Side-chain edits at the interface of a minibinder with a bacterial lysozyme

An arginine, lying beside a phenylalanine on a largely helical surface, marked the site on the target, a bacterial lysozyme. All structures and binding outcomes described here were computed rather than measured.

Target sequence: MTEALMNRIKAQLVRHEGLRLKPYRCTAGKLTIGIGRNLDDRGISQKEAYMLLENDIQNCEKQLMDEIPEVYNKLDEVRQSVLLNMCFNLGIQGLLEFKNTLAFIGTGDWERAANGMLASKWAKQVGMRAIELSELMRKGK

Starting binder, 86 residues: MEEVKEQLEEVKRLEKEAEELPDDSEEKYDKFGEFLDAAFKLNRDALKNNSPEEIKEWLKKELPGAAMLLEFLVEEVLEEIKEENQ

Here is the predicted structure of the unmutated complex.
């Protein structure tokens, strides 16, 4: 496979298959995404799954830095991982609804921050995940 | 479960007090912490004479609004006991 052949076939396939960033069903009824990727029959590889995960984590961090940089950037990495995990799970808008908890995090009131995380509807929905993340927030380790 | 019924009433009281406080009050989050501490102690004491499954079914019956969270606290108590024995 030469670089020239690779670029030629990429251009051909984008033109013939299209680029669809949302799932759709092809003419054979198969769930498909991207440039003709048949999800029903091929799915994604482990390598592709980790590429998506890294992109999604980076997007969460960008959103945290855009919305609450004064809180996020000042945290140790353990507590940063808590906010990244919550953002990944809830989305950035869901995380921003934790106004009082985020204020406690911003002032280093770790006890009230952890208690605020567990007082939420989110905690009742995710259970053990919320308990684990709240202890990381409380203790920083 | 008779041995922990007074603790159950305390847990119910603390949950209600925390729920009645305004969301913008710091006291709400301190009170919720008291609720969690009382619930953790309840579960630890209940495990002395009861299985995890019995405690979880009891919590579903007695505290349906918080049952799912409190059931996960039973698992955290069990993990803490396991670590103490290592």
């Amino acid at each position: 496979m030469t670089e020239a052949l690779m670029n030629r076939i990429k251009a051909q396939l984008v033109r013939h298959e299209g680029l669809r960033l949302k799932p759709y069903r092809c003419t054979a009824g198969k769930l498909t995404i991207g440039i003709g990727r048949n999800l029903d029959d091929r799915g994604i590889s482990q390598k592709e799954a980790y590429m998506l995960l890294e992109n999604d984590i980076q997007n969460c961090e960008k959103q945290l830095m855009d919305e609450i940089p004064e809180v996020y950037n000042k945290l140790d990495e353990v507590r940063q991982s808590v906010l990244l995990n919550m953002c990944f799970n809830l989305g950035i808008q869901g995380l921003l609804e934790f106004k009082n908890t985020l204020a406690f995090i911003g002032t280093g009131d770790w006890e009230r921050a952890a208690n605020g995380m567990l007082a939420s509807k989110w905690a009742k929905q995710v259970g053990m995940r919320a308990i684990e993340l709240s202890e990381l927030m409380r203790k920083g380790k | 479960m008779e041995e922990v019924k007074e603790q159950l009433e305390e847990v119910k009281r603390l949950e209600k007090e925390a729920e009645e406080l305004p969301d913008d009050s710091e006291e709400k989050y301190d009170k919720f912490g008291e609720f969690l501490d009382a619930a953790f102690k309840l579960n630890r004491d209940a495990l002395k004479n009861n299985s995890p499954e019995e405690i979880k079914e009891w919590l579903k019956k007695e505290l349906p609004g918080a049952a799912m969270l409190l059931e996960f606290l039973v698992e955290e108590v069990l993990e803490e006991i396991k670590e103490e024995n290592q």

In the starting model, binder helix 2 covered target F104, R112, L118 and A119, while helix 4 lay against target I131. Each mutant was compared with the baseline, the best design up to that point. Edits always refer to the binder.

Mutant E26P had higher predicted target affinity than the starting baseline. Near the beginning of helix 2, proline gave up the glutamate's salt bridge to target R112 but still rested against that residue and F104. Its ring may have steadied the first helical turn. E26P was carried forward.

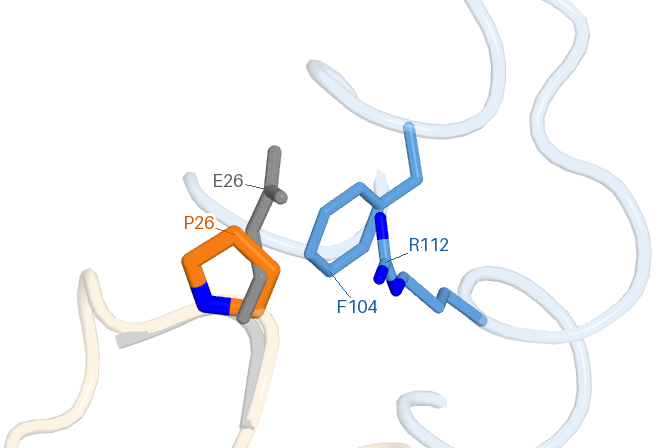
E26P is shown beside target F104 and R112, with the old side chain gray, the new one orange and target residues blue. The close-ups each come from a single predicted structure, whose polar contacts are dashed; the text follows the consensus of the predictions, so the two can differ.

D24R with M68S was predicted to be highly unfavorable for binding. Binder loop residue D24 had only grazed target N100, as M68 on helix 4 had target K124 and Q125. The mutant could not be placed reliably, and such faint contacts did not explain why.

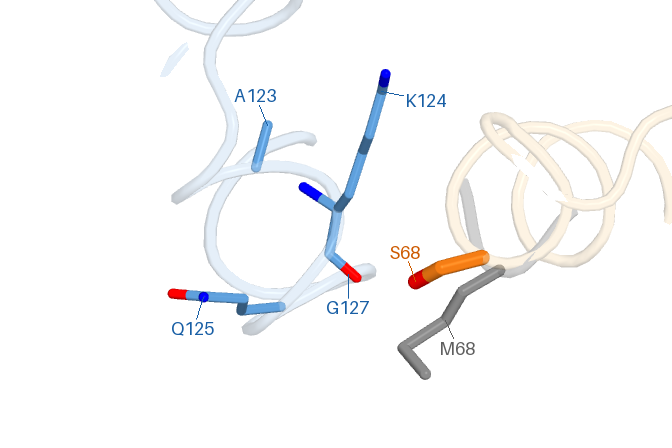
M68S is overlaid on the baseline pose near target K124, Q125 and G127.

In the mutant combining F40R and F72Y, the binder's modelled hold on the target was much stronger. On helix 4, tyrosine kept the contact with target I131 and exchanged G127 and M128 for E135. Binder position 40 on helix 2, previously without a stable partner, now put a like charge near target R138. The pose shifted, and binder D24 engaged target F98, K99 and N100. Neither edit could be credited alone, and both entered the baseline.

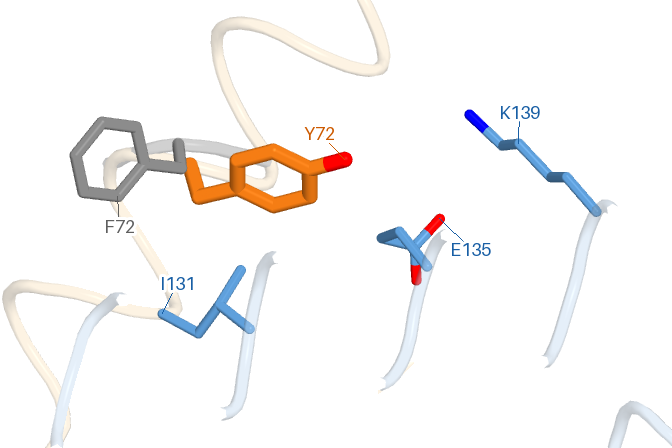
F72Y is shown near target I131, E135 and K139, with the old binder overlaid on the new pose.

Mutant D30Y had far lower predicted affinity than the baseline. The aspartate on helix 2 had formed a salt bridge with target R112, and with tyrosine no dependable pose emerged. A bulky, neutral ring presumably could not replace that charge pairing.

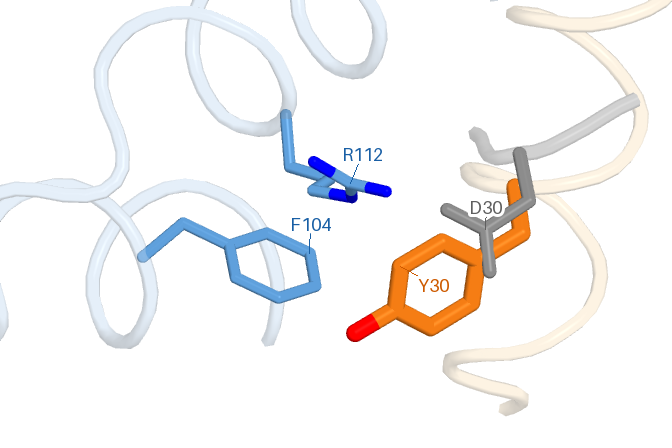
D30Y is shown with target F104 and R112.

D30W with Y72N was computed to be very unfavorable for binding. The edits removed the acid paired with target R112 and the ring lying on target I131 and E135, leaving the binder's placement uncertain. Either loss could have contributed.

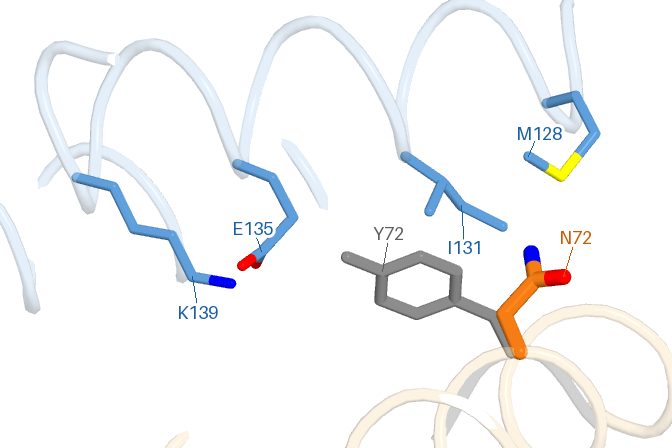
Y72N is overlaid on the baseline pose near target M128, I131 and E135.

In the M68E mutant, the predicted hold was essentially unchanged. Methionine had contacted target G127, M128 and I131. Glutamate lost I131 but added a hydrogen bond to the M128 backbone, possibly an even trade. The baseline kept methionine.

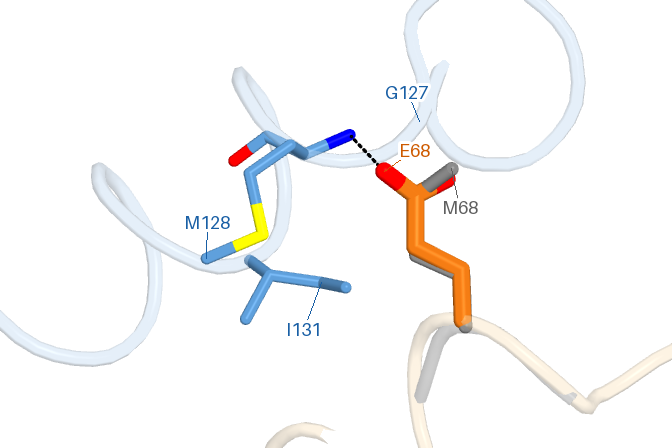
M68E is shown with target G127, M128 and I131.

Mutant F32W fell far below the baseline in predicted affinity. The phenylalanine on helix 2 had rested on target L118 and A119, whereas tryptophan yielded no reliable complex. The larger ring may not have fitted this small nonpolar patch.

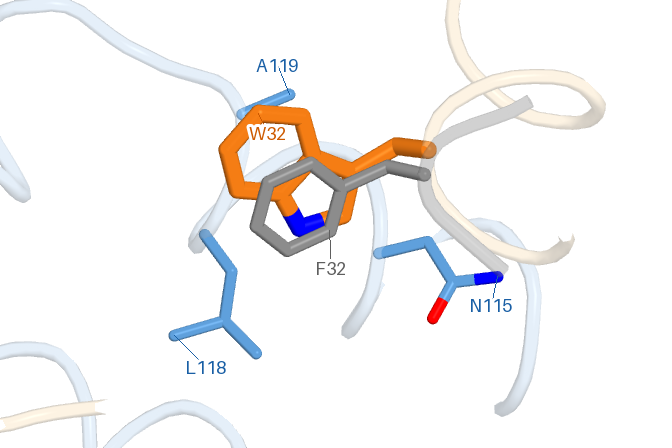
F32W is shown with target N115, L118 and A119.

Y29H with G33H, both on helix 2, was predicted to be unfavorable for binding. Binder H29 kept the tyrosine's contacts with target N100, T101, F104 and G116, but hydrogen-bonded to the R112 backbone instead of T101. Where glycine had only brushed target N115, H33 bonded to it and reached E111. These additions apparently did not offset the losses, which included binder P26's contact with target F104.

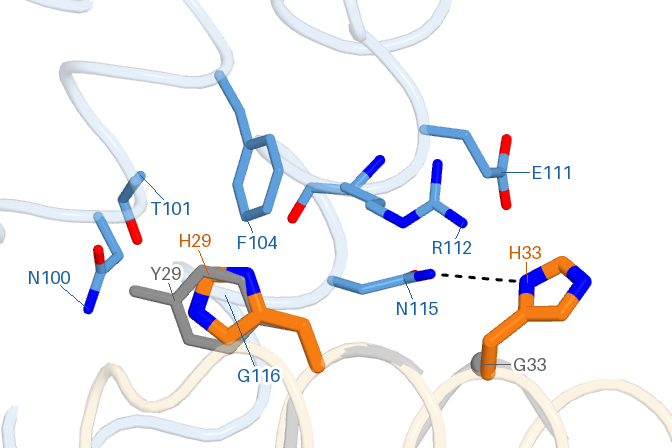
Y29H and G33H are shown with target T101, F104, E111, R112 and N115.

With D30W and F32E together, the modelled hold was much weaker. The salt bridge to target R112 was removed, and a charge replaced the ring on target L118 and A119, where burying it would probably be costly. No trustworthy pose was obtained.

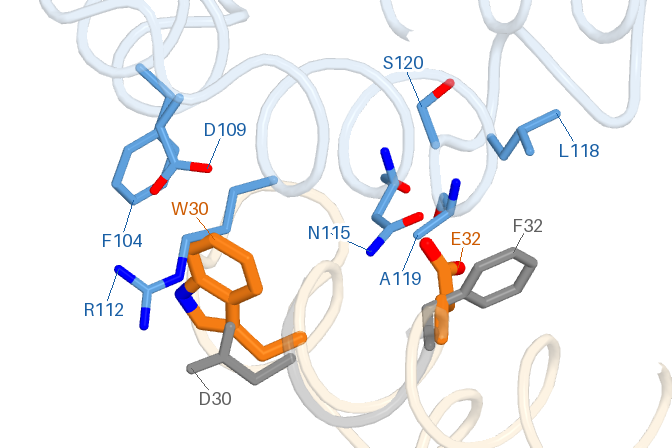
F32E and D30W are overlaid on the baseline pose near target R112, L118 and A119.

Mutant P26L had lower predicted affinity than the baseline. Leucine touched target N100 and F104 just as proline had, so the contacts did not explain the drop. Proline's advantage over both leucine and glutamate suggested an effect on backbone shape.

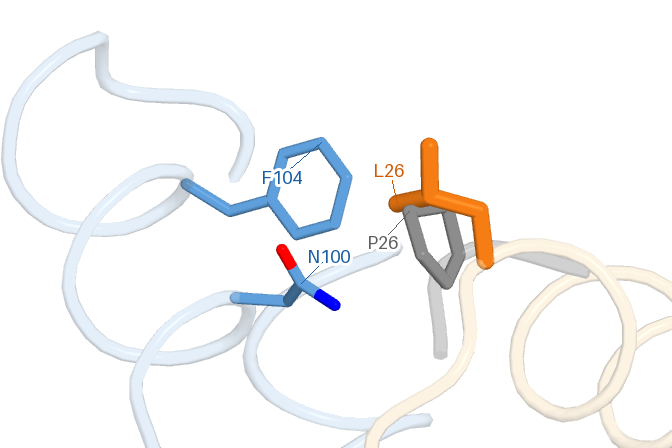
P26L is shown with target N100 and F104.

Y29Q with R40A was computed to be strongly unfavorable for binding. Glutamine still hydrogen-bonded to target T101 and touched F104 and G116, but lacked the tyrosine's packing against N100 and T101. Alanine removed the like charge near target R138, seemingly a relief. Lost nonpolar surface at binder position 29 was therefore a plausible cause, although the edits were not separated.

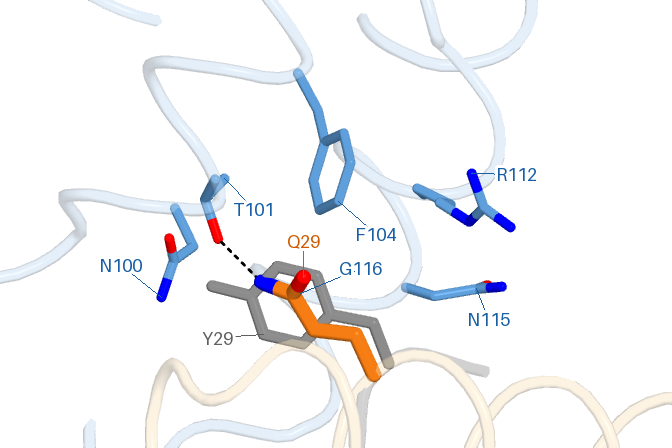
Y29Q is shown with target N100, T101, F104 and G116.

In the D30G mutant, the predicted hold was far weaker. Glycine lost the salt bridge to target R112 and made no lasting contact in its place. Since both removing and enlarging the side chain were costly, the missing negative charge was the likeliest common cause.

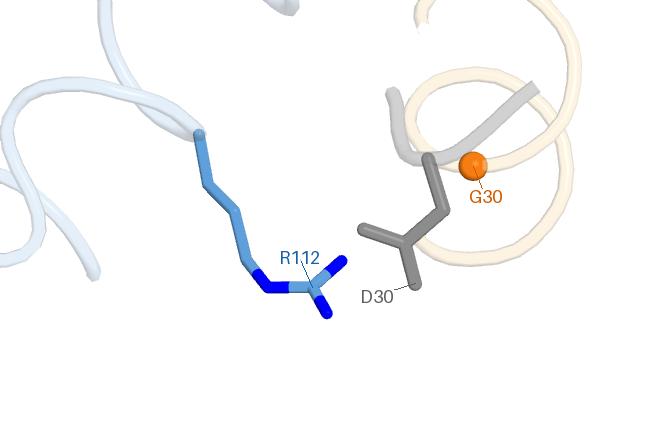
D30G is shown with target R112.

Mutant F32H had much lower computed affinity than the baseline. Histidine met the same target residues, L118 and A119, so no lost partner accounted for the result. Taken with F32W, this suggested that the patch suited a ring both nonpolar and modest in size.

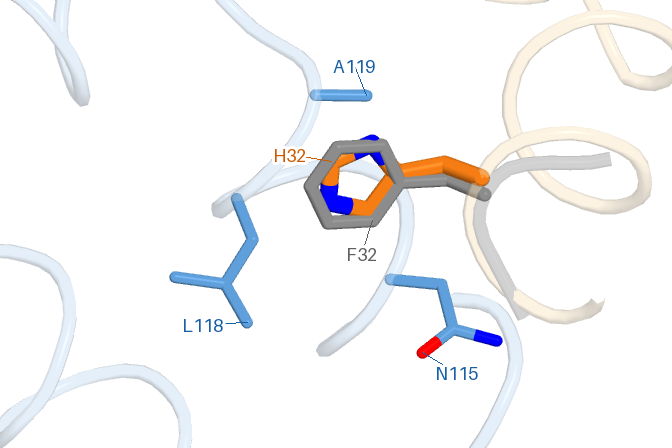
F32H is shown with target N115, L118 and A119.

D24N with G33D was predicted to be highly unfavorable for binding. Binder D24 had nestled against target F98, K99 and N100, hydrogen-bonding to the K99 and N100 backbone. Asparagine retained only its own backbone's bond to N100 and turned to the backbone of target E97. Binder D33 gained a bond to target N115, while binder P26 and K28 lost their packing. A charged carboxylate may have anchored the loop better than an amide, but G33D could also have contributed.

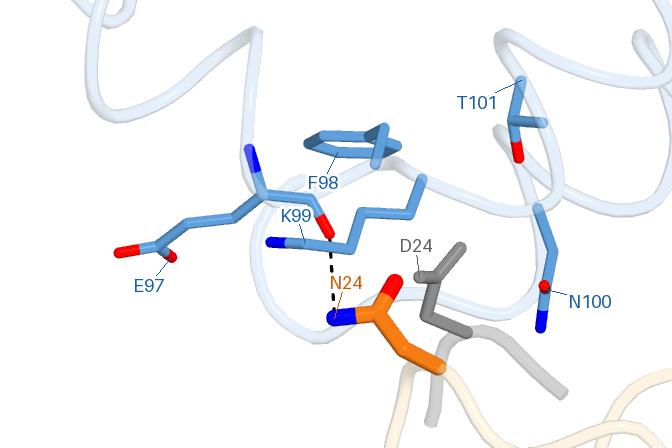
D24N is shown with target E97, F98, K99, N100 and T101.

In the Y29I mutant, the modelled hold was much stronger. Isoleucine gave up the tyrosine's contacts with target N100 and T101, kept F104 and G116, and added R112 and N115. Binder D24 took over the hydrogen bonding to target T101. A compact hydrophobic side chain probably fitted beside F104 while leaving room for the binder's loop. Y29I was carried forward.

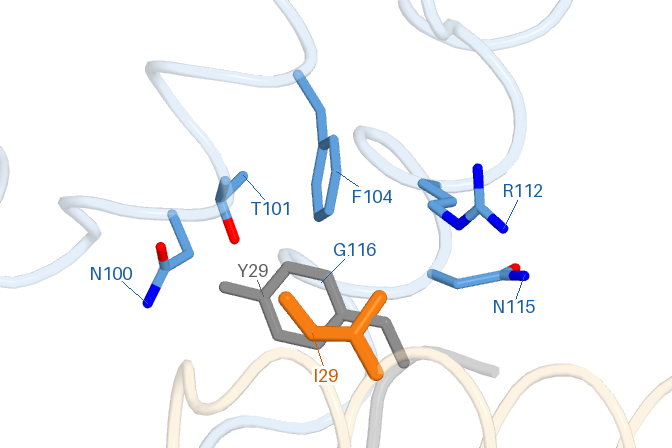
Y29I is shown with target T101, F104, R112, N115 and G116.

The mutant combining D24W and I29T had lower predicted affinity than the baseline. Tryptophan lay against target E97, F98 and S120 but lost the aspartate's side-chain hydrogen bonds to K99, N100 and T101. Threonine kept the isoleucine's partners while offering them a more polar surface. Either change could have explained the decline.

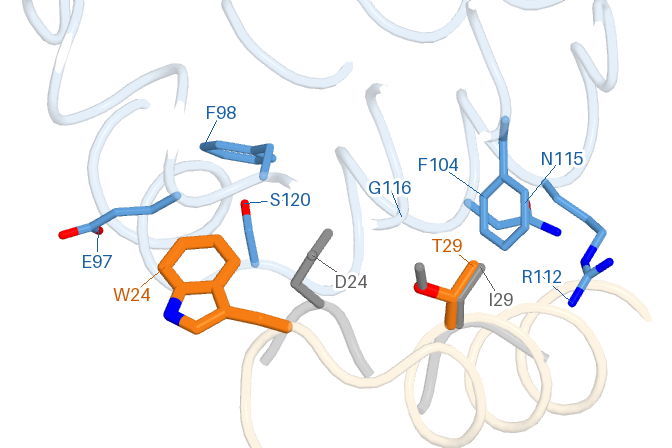
D24W and I29T are shown with target E97, F98, F104, R112 and S120.

D23E with K28S was predicted to be about neutral for binding. In the binder's loop, glutamate preserved the hydrogen bond to the backbone of target K121 and also leaned on that residue. On helix 2, serine lost the lysine's contact with target A119. The effects were perhaps small or offsetting, and neither edit was kept.

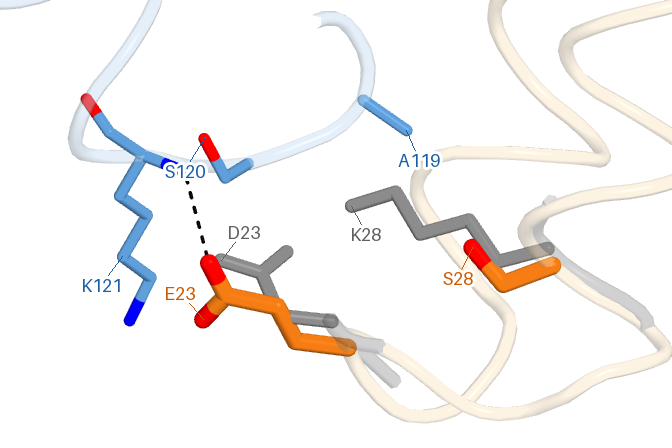
D23E and K28S are shown with target A119, S120 and K121.

The best design overall carried E26P, Y29I, F40R and F72Y. It was predicted to bind far better than the start, with a confidently modelled interface.

Final binder: MEEVKEQLEEVKRLEKEAEELPDDSPEKIDKFGEFLDAARKLNRDALKNNSPEEIKEWLKKELPGAAMLLEYLVEEVLEEIKEENQ

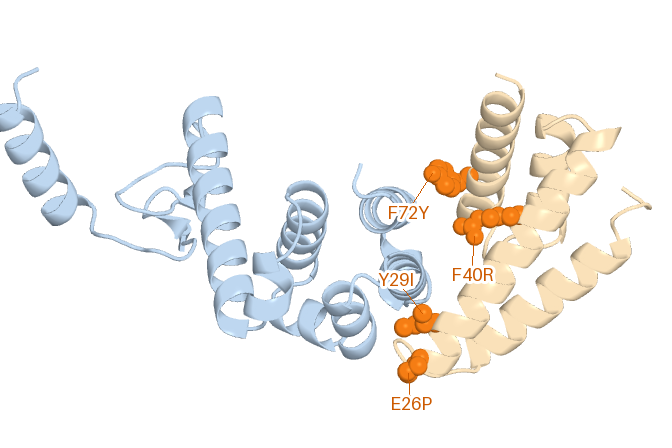
The final complex is shown with the target pale blue, the binder pale orange and the side chains that differ from the start as orange spheres.

The predictions favored an interface carried by binder helix 2, with aspartate at position 30 pairing with target R112, phenylalanine at 32 covering target L118 and A119, and a compact hydrophobic isoleucine at 29 against target F104. Proline was preferred at binder position 26. Aspartate at 24 tied the binder's loop to target K99, N100 and T101, although it was never edited alone. On helix 4, binder M68, L69 and Y72 covered target I131, with glutamate tolerated at 68 and Y72 favored jointly with R40. The predictions argued against removing the acid at 30, placing a larger or more polar residue at 32 and, less certainly, replacing the aspartate at 24 or using a polar residue at 29.